Q: The target is the YokE-like PH domain-containing protein from Flavobacteriales bacterium, and the binder is a 77-residue minibinder. Everything said here about structure or binding comes from computation; none of it has been measured.
Target sequence: MLFKTSQNQKKIREELVNICGKAYTLLEKIKYGFYGSPKYLLLNIRPTAFDIDFENYNDLVYCTIEMRTKGSAIYFRHKNEEYVLMSRYNQMSFLNNDGKLEAQVKNYILKLKIADTKAHKKFMQSFMKSRNFSSQ
Starting binder, the first baseline: SNMGKVLSKQQRESLLKFLSNKIEDFEVLEVEKTGEENVFIVYVRDYSEPGKPIYEYEVIFDLEGYVGEVFELRKIN

Folding the sequences together gives this model.
């Protein structure tokens, strides 16, 4: 589910396809608007894993969400390491409270902040569309 | 509540799972249909919070009945 991308890169590529499915082609992205999310400010992730620690980290952490045919991959960088959290669409849900965005992703809870409200709305429309493709 | 009459079994199970991840002790009071088949207004009392407020949520389900995005519209004291 949560991986450090510098480790076991072959396994991560295999799991990405297995959990999240294939990436959309450029033509599919254009046709359906499946370009992925804007940057969100990542304020916290629970439970913690690896040596991720937001309390004592001086830089801002941003994440993006890539839509795939079966689910989504959430990417962020912390202390010069890239991480990916992989999930099927049906194990992902979002609570939006006035730009404070809480994502429930399987057993993880991510606290996010929306910087670009218009881009977020466009992404969520695409996310629900991609998600509904997955159910067929 | 009318939840069982308004929501499908999958929608109900998904909504309750979503709420339980956020609220320790709650009750779904009412579910209202909207003009969109997969969108509902849901009123939830939070017994864990002082004042036991009612939250008004807009809940958007996917075609399989899983919760996609939820908006907190207002808090009713």
């Amino acid at each position: 589910m949560l991986f450090k991308t510098s480790q076991n890169q072959k396994k991560i590529r295999e799991e990405l396809v297995n959990i999240c499915g294939k990436a959309y082609t450029l033509l599919e992205k254009i046709k359906y608007g499946f370009y992925g999310s804007p940057k969100y400010l990542l304020l916290n992730i629970r439970p913690t894993a690896f040596d991720i620690d937001f309390e004592n980290y001086n830089d801002l952490v941003y994440c993006t969400i890539e839509m795939r045919t079966k689910g989504s991959a959430i990417y962020f960088r912390h202390k010069n390491e890239e991480y990916v959290l992989m999930s099927r669409y049906n194990q992902m849900s979002f609570l939006n409270n006035d730009g404070k965005l809480e994502a429930q992703v399987k057993n993880y809870i991510l606290k996010l902040k929306i910087a670009d409200t218009k881009a977020h709305k466009k992404f969520m429309q695409s996310f629900m569309k991609s998600r509904n493709f997955s159910s067929q | 509540s009318n939840m069982g009459k308004v929501l499908s079994k999958q929608q109900r199970e998904s909504l309750l799972k979503f709420l339980s991840n956020k609220i320790e002790d709650f009750e779904v009071l009412e579910v209202e249909k909207t003009g969109e088949e997969n969108v509902f207004i849901v009123y939830v009392r939070d017994y864990s919070e002082p004042g036991k407020p009612i939250y008004e949520y807009e809940v958007i389900f996917d075609l399989e009945g899983y919760v996609g995005e939820v908006f907190e519209l207002r808090k009713i004291n």
The first step is a double edit, F18L with E69R. The binder's F18, in helix 1, touches the target's S93, L95 and Q104, and its backbone hydrogen-bonds Q104. The binder's E69, in strand 4, lies against the target's F94 and M124 and hydrogen-bonds H120. Say what the pair does to the interaction with the target.

A: It is predicted to loosen the interaction badly, so the starting design remains the baseline. The model finds no dependable placement for the variant, which leaves no new contacts to read. Losing the ring at 18 or reversing the charge at 69 could be to blame, but edits made together can't be told apart.

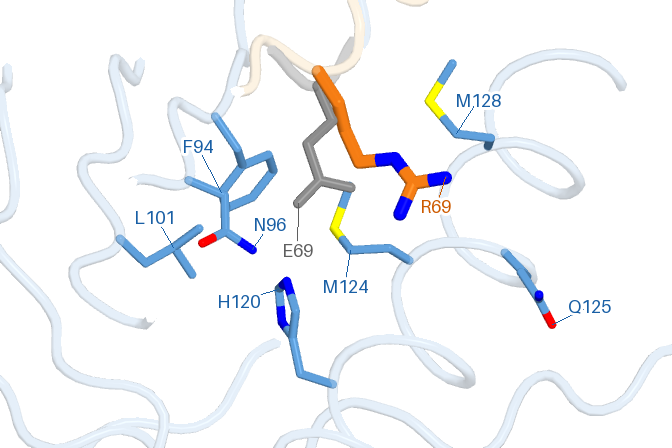
Close-up of E69R laid onto the earlier design's pose, with the old side chain in gray, the new one in orange, and the target's F94, N96, L101, H120, M124, Q125 and M128 in blue. The close-ups each come from a single predicted structure, whose polar contacts are dashed; the text counts only contacts that most of the models share.

Q: Now F18Y alone, at the same helix position against S93, L95 and Q104. Would it strengthen how the binder grips the target?

A: No, the predicted grip is much weaker, and the baseline stands. Again the model can't settle the binder in place. Tyrosine keeps the ring but adds a polar hydroxyl, which may suit the nonpolar surface of L95 poorly.

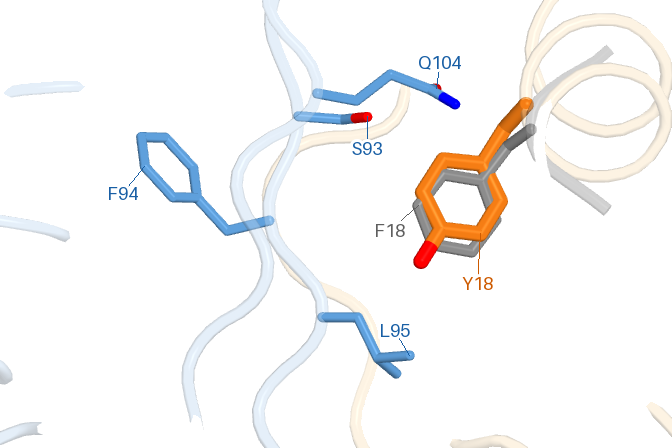
Close-up of F18Y with the target's S93, F94, L95 and Q104.

Q: E69K takes the strand 4 glutamate, with its F94 and M124 contacts and its hydrogen bond to H120, and makes it a lysine. How would binding to the target shift?

A: It would probably weaken a great deal, by prediction, so the baseline is unchanged. No reliable pose comes out, so the new contacts are unknown. The edit replaces a negative charge with a positive one near H120, a residue that can itself carry positive charge; that may be part of the problem.

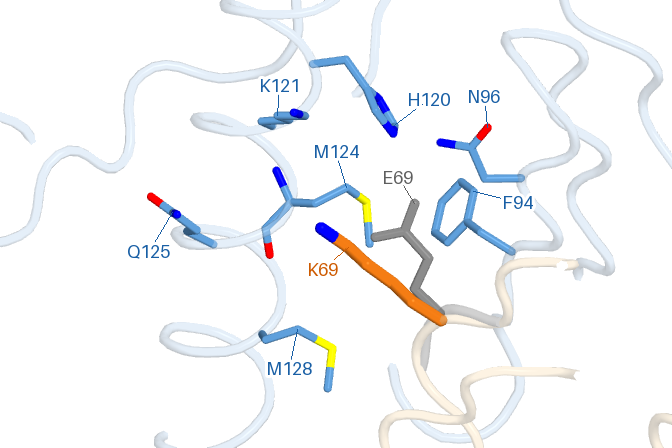
Close-up of E69K laid onto the earlier design's pose, with the target's F94, N96, H120, K121, M124, Q125 and M128.

Q: Next door in strand 4, G68 has no side chain to offer, but its backbone pairs with the backbone of the target's F94. For the G68L variant, indicate the direction of any change in binding.

A: Downward: predicted binding deteriorates, and the baseline is kept. Yet L68 holds the backbone pairing and adds contacts with the target's M124, F127, M128 and R131. The contacts don't explain the result; perhaps the added bulk carries a cost they don't show.

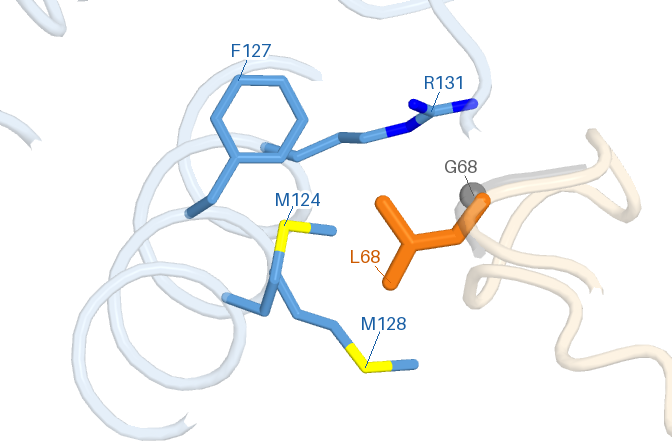
Close-up of G68L with the target's M124, F127, M128 and R131.

Q: Further along strand 4, E72 pairs backbone to backbone with the target's N96 and rests against N97. Is E72N likely to be harmful to binding?

A: No, it is predicted to be roughly neutral, and the baseline stays as it was. N72 makes the same contacts with N96 and N97. Since the backbone does the bonding here, the loss of the side chain's charge may matter little.

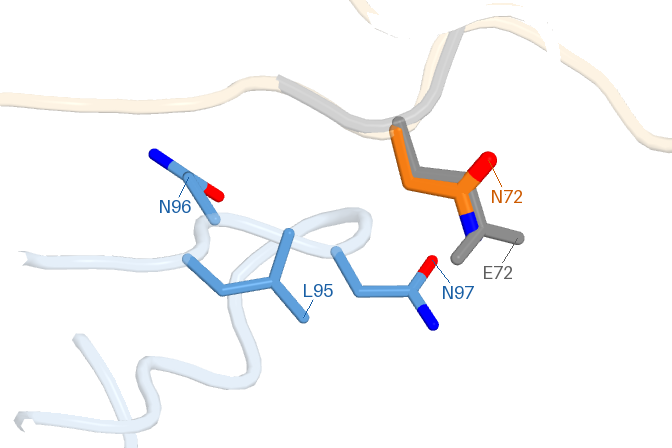
Close-up of E72N with the target's L95, N96 and N97.

Q: Back to helix 1 and the phenylalanine that meets S93, L95 and Q104. How's binding affected by F18H?

A: Very negatively, according to the prediction, so the baseline holds. The model offers no trustworthy placement. Histidine is aromatic too, but smaller and more polar, so it probably makes a poorer partner for L95.

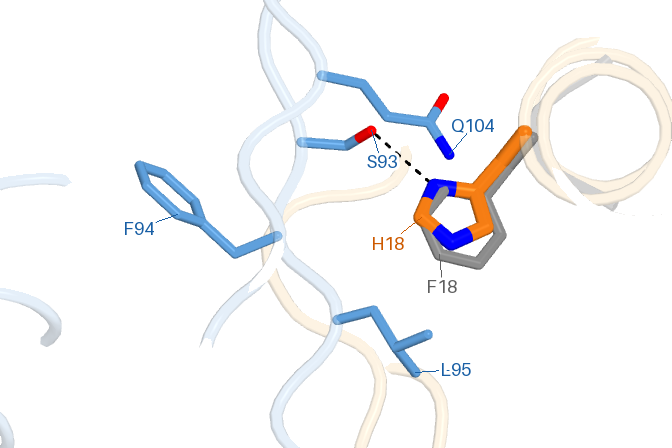
Close-up of F18H with the target's S93, F94, L95 and Q104.

Q: One helical turn on from F18, the binder's K22 lies against the target's L95. Say what K22H does to the interaction.

A: It is predicted to tighten it, and the K22H design becomes the new baseline. H22 still rests on L95, while F18 gains contact with the target's F94. A ring with less charge than lysine may sit more comfortably beside a leucine.

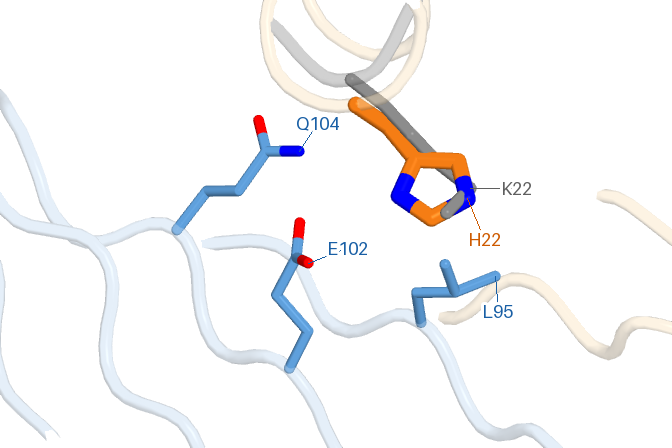
Close-up of K22H with the target's L95, E102 and Q104.

Q: With H22 in place, the next step pairs F18Q with E72L. F18 now touches S93, F94, L95 and Q104 and keeps its backbone bond to Q104; E72 still pairs with N96 and touches N97. Would the two edits strengthen the binder's hold?

A: No, the hold is predicted to be far weaker, and the H22 design remains the baseline. Q18 hydrogen-bonds S93 and the backbone of F94 but gives up L95 and Q104, while L72 keeps the contacts E72 had. The lost nonpolar contact at 18 is a likely factor, though the pair doesn't isolate it.

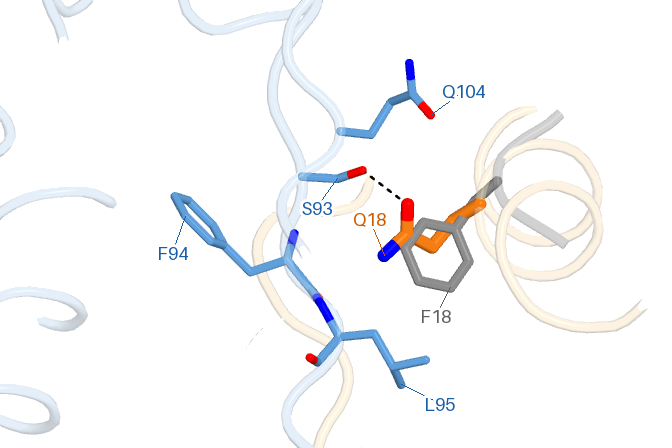
Close-up of F18Q with the target's S93, F94, L95 and Q104.

Q: F18Y returns, this time on the H22 baseline, where F18 reaches S93, F94, L95 and Q104. How would binding shift if the binder took it on?

A: It would likely weaken, by prediction, and the baseline is retained. Y18 touches S93 and F94 and hydrogen-bonds F94's backbone, but leaves L95 and Q104. Elsewhere, N21 and H22 now bond S93, while N21 loses its bond to Q104, D62 its contact with R131 and L63 its backbone bond to N132. The polar hydroxyl may favor a different, less suitable arrangement.

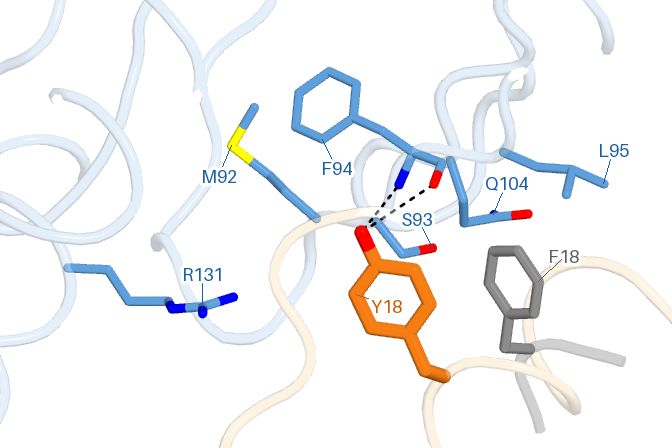
Close-up of F18Y on the H22 design, with the target's M92, S93, F94, L95, Q104 and R131.

Q: Same position, same four target neighbors, but a small polar residue: for the F18N variant, which way does binding move?

A: Downward in the prediction, so the baseline doesn't change. N18 hydrogen-bonds S93 and Q104 and keeps the backbone bond to Q104, but it no longer touches F94 or L95. New hydrogen bonds apparently don't make up for the missing nonpolar surface.

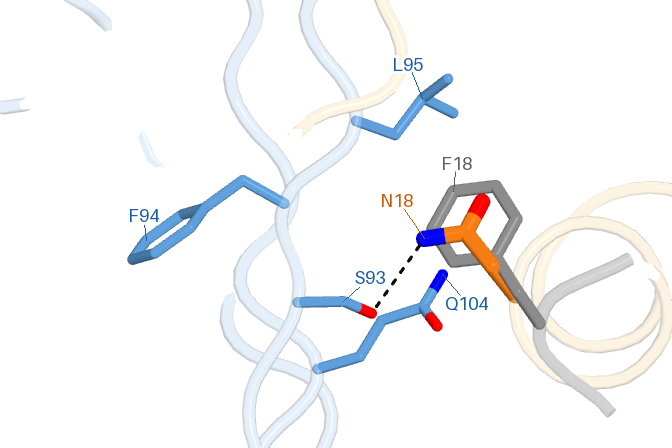
Close-up of F18N with the target's S93, F94, L95 and Q104.

Q: In the loop after strand 3, the binder's D62 forms a salt bridge with the target's R131. Is D62S likely to be harmful?

A: No, the prediction is close to neutral, and the baseline carries on. S62 still touches R131 but can't form the salt bridge, since serine has no charge. V67 gains a backbone hydrogen bond to S93, which may offset part of that loss.

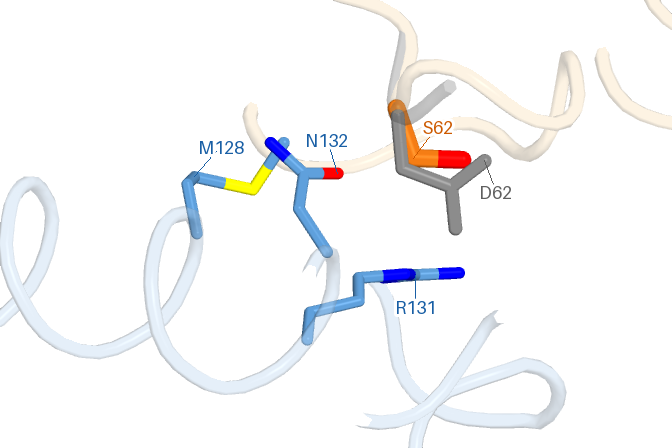
Close-up of D62S with the target's M128, R131 and N132.

Q: Another pair: F61M in strand 3, where F61 only grazes the target's M128, and E72R in strand 4, where E72 pairs with N96 and touches N97. How's binding affected?

A: Strongly for the worse, in the prediction; the baseline survives. M61 has no lasting contact with the target. R72 keeps the pairing and adds a hydrogen bond to N97. Y66 picks up M92, M128 and R131, but F18 and N21 lose their bonds to Q104. That loss at the helix may explain the drop, though neither edit can be singled out.

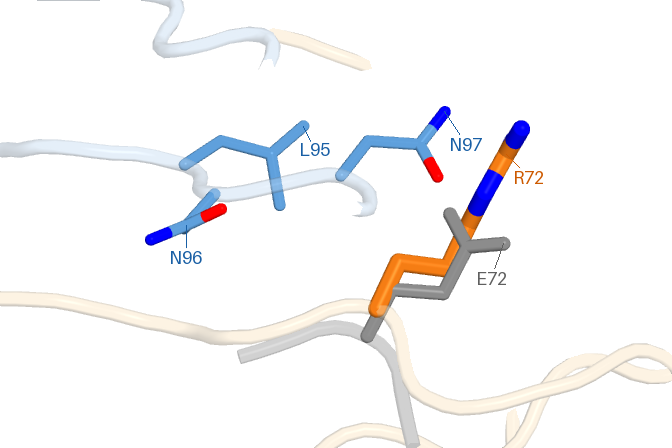
Close-up of E72R with the target's L95, N96 and N97.

Q: F18 again, with S93, F94, L95 and Q104 around it, and this time a larger ring. Say what F18W does to the interaction.

A: It loosens it severely, the model predicts, and the baseline stays put. W18 hydrogen-bonds S93 and touches L95, but H22 and Y57 both lose L95, and V67 loses S93. Tryptophan is probably too bulky here and disturbs its neighbors.

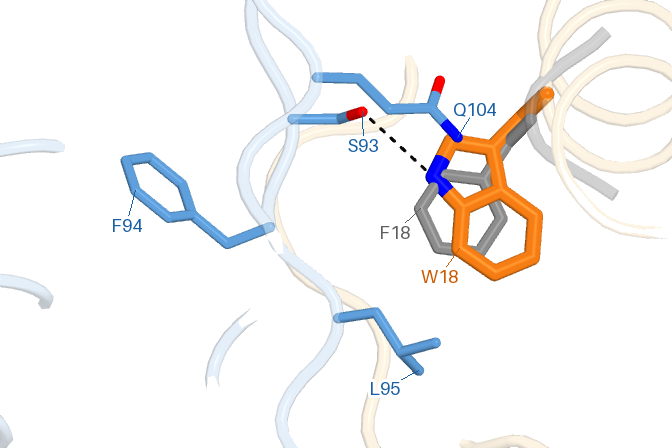
Close-up of F18W with the target's S93, F94, L95 and Q104.

Q: In the middle of strand 4, V70 pairs by its backbone with the target's F94 and N96, and its side chain rests on L95. Would V70E strengthen the grip?

A: No, the predicted grip is much weaker, and the baseline is untouched. The model gives no settled pose. A charged side chain in place of one resting on leucine is a plausible cause.

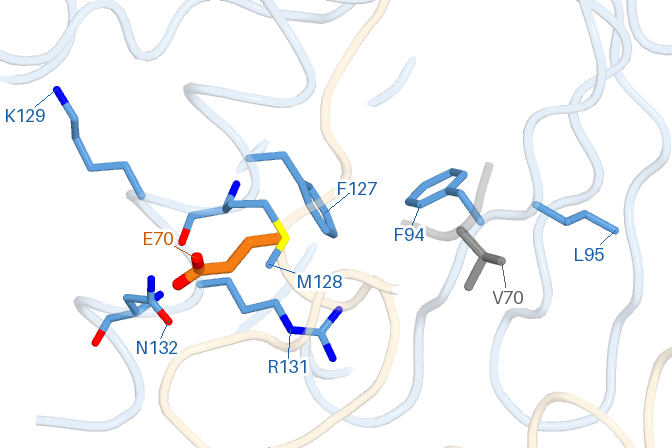
Close-up of V70E laid onto the earlier design's pose, with the target's F94, L95, F127, M128, K129, R131 and N132.

Q: The next pair is E30K, in strand 1 where E30 has no lasting contact with the target, and E72L, where E72 pairs with N96 and touches N97. How would binding shift?

A: It would probably strengthen, by prediction, so the design with K30 and L72 becomes the baseline. K30 still touches nothing on the target, L72 repeats E72's contacts, and F18 loses its backbone bond to Q104. The contacts don't account for the gain, and the credit can't be divided between the two edits.

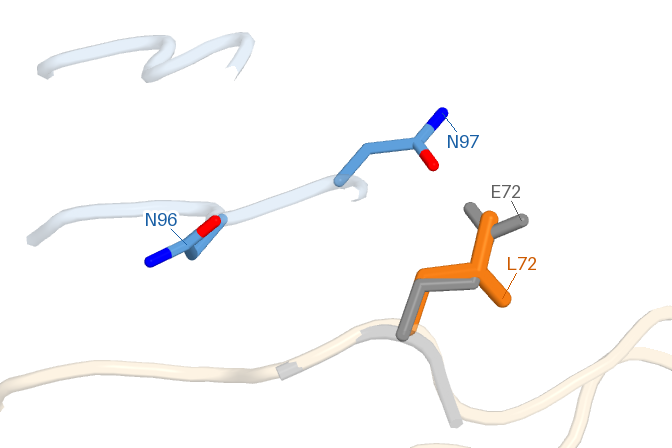
Close-up of E72L with the target's N96 and N97.

Q: On that baseline, E69 touches F94 and M124 and hydrogen-bonds N96 and H120. For the E69I variant, indicate the direction of any change.

A: Upward: predicted binding improves, and the I69 design takes over as the baseline. I69 gives up those hydrogen bonds and instead meets M124, F127 and M128. I60 also reaches M128, and V70 gains a backbone bond to N96. A nonpolar side chain likely suits this nonpolar group better than a charged one.

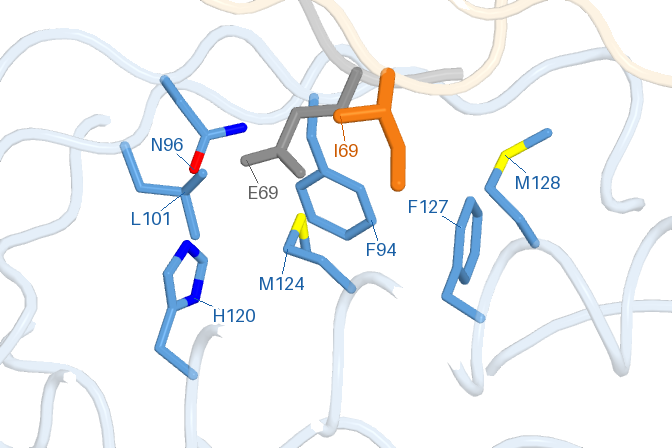
Close-up of E69I with the target's F94, N96, L101, H120, M124, F127 and M128.

Q: With I69 present, try Y66N together with G68L. Y66, in the loop before strand 4, touches the target's N90; G68 pairs with F94's backbone. Is the pair likely to be harmful?

A: Yes, the prediction is a large loss, and the I69 design is still the baseline. N66 makes only slight contact with N90 and R131. L68 keeps its pairing and gains F127, M128 and R131, but D62 loses R131, and L63 and V70 lose backbone bonds to N132 and N96. Those losses may outweigh the gains; the edits' shares can't be separated.

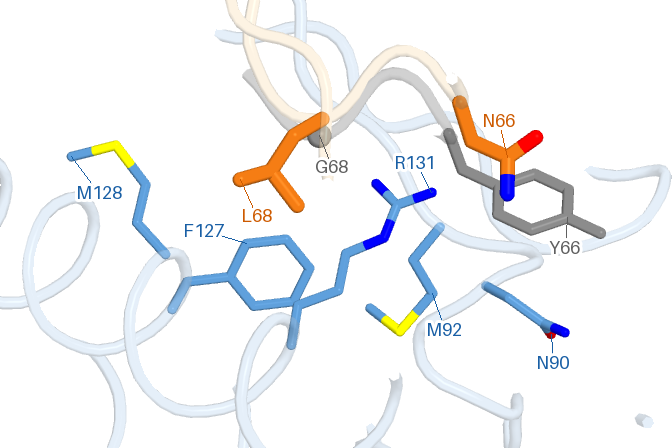
Close-up of G68L and Y66N with the target's N90, M92, F127, M128 and R131.

Q: Which design comes out on top, and what does it teach?

A: The best is the I69 design, which carries K22H, E30K, E72L and E69I and is predicted to bind far better than the start. Its sequence: SNMGKVLSKQQRESLLKFLSNHIEDFEVLKVEKTGEENVFIVYVRDYSEPGKPIYEYEVIFDLEGYVGIVFLLRKIN

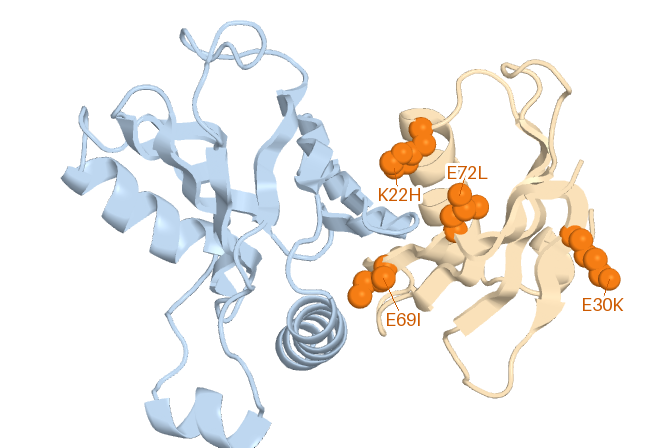
The whole final complex, target in pale blue and binder in pale orange, with the side chains that differ from the start shown as orange spheres.

Q: So what does this target want from a binder?

A: The predictions favor a nonpolar core flanked by backbone pairing. At 18, keep phenylalanine, against the target's S93, L95 and Q104: tyrosine, histidine, asparagine and tryptophan all fare worse alone, while leucine and glutamine were tried only in losing pairs. At 22, histidine is favored over lysine; in the final model it touches L95, E102 and Q104.

Strand 4 pairs with the target's F94 and N96. Within it, position 69 favors nonpolar isoleucine, facing M124, F127 and M128, and lysine there is strongly disfavored. Position 70 favors valine over a charged glutamate. Position 68 favors glycine, even though leucine gains contacts.

Position 72 looks tolerant of asparagine, but leucine appears in one winning pair and one losing pair, so its own effect is open, as is that of K30. The salt bridge from D62 to R131 seems dispensable in the prediction. Above all, avoid polar replacements at 18 and charge at 70, and don't judge an edit by its contact gains alone.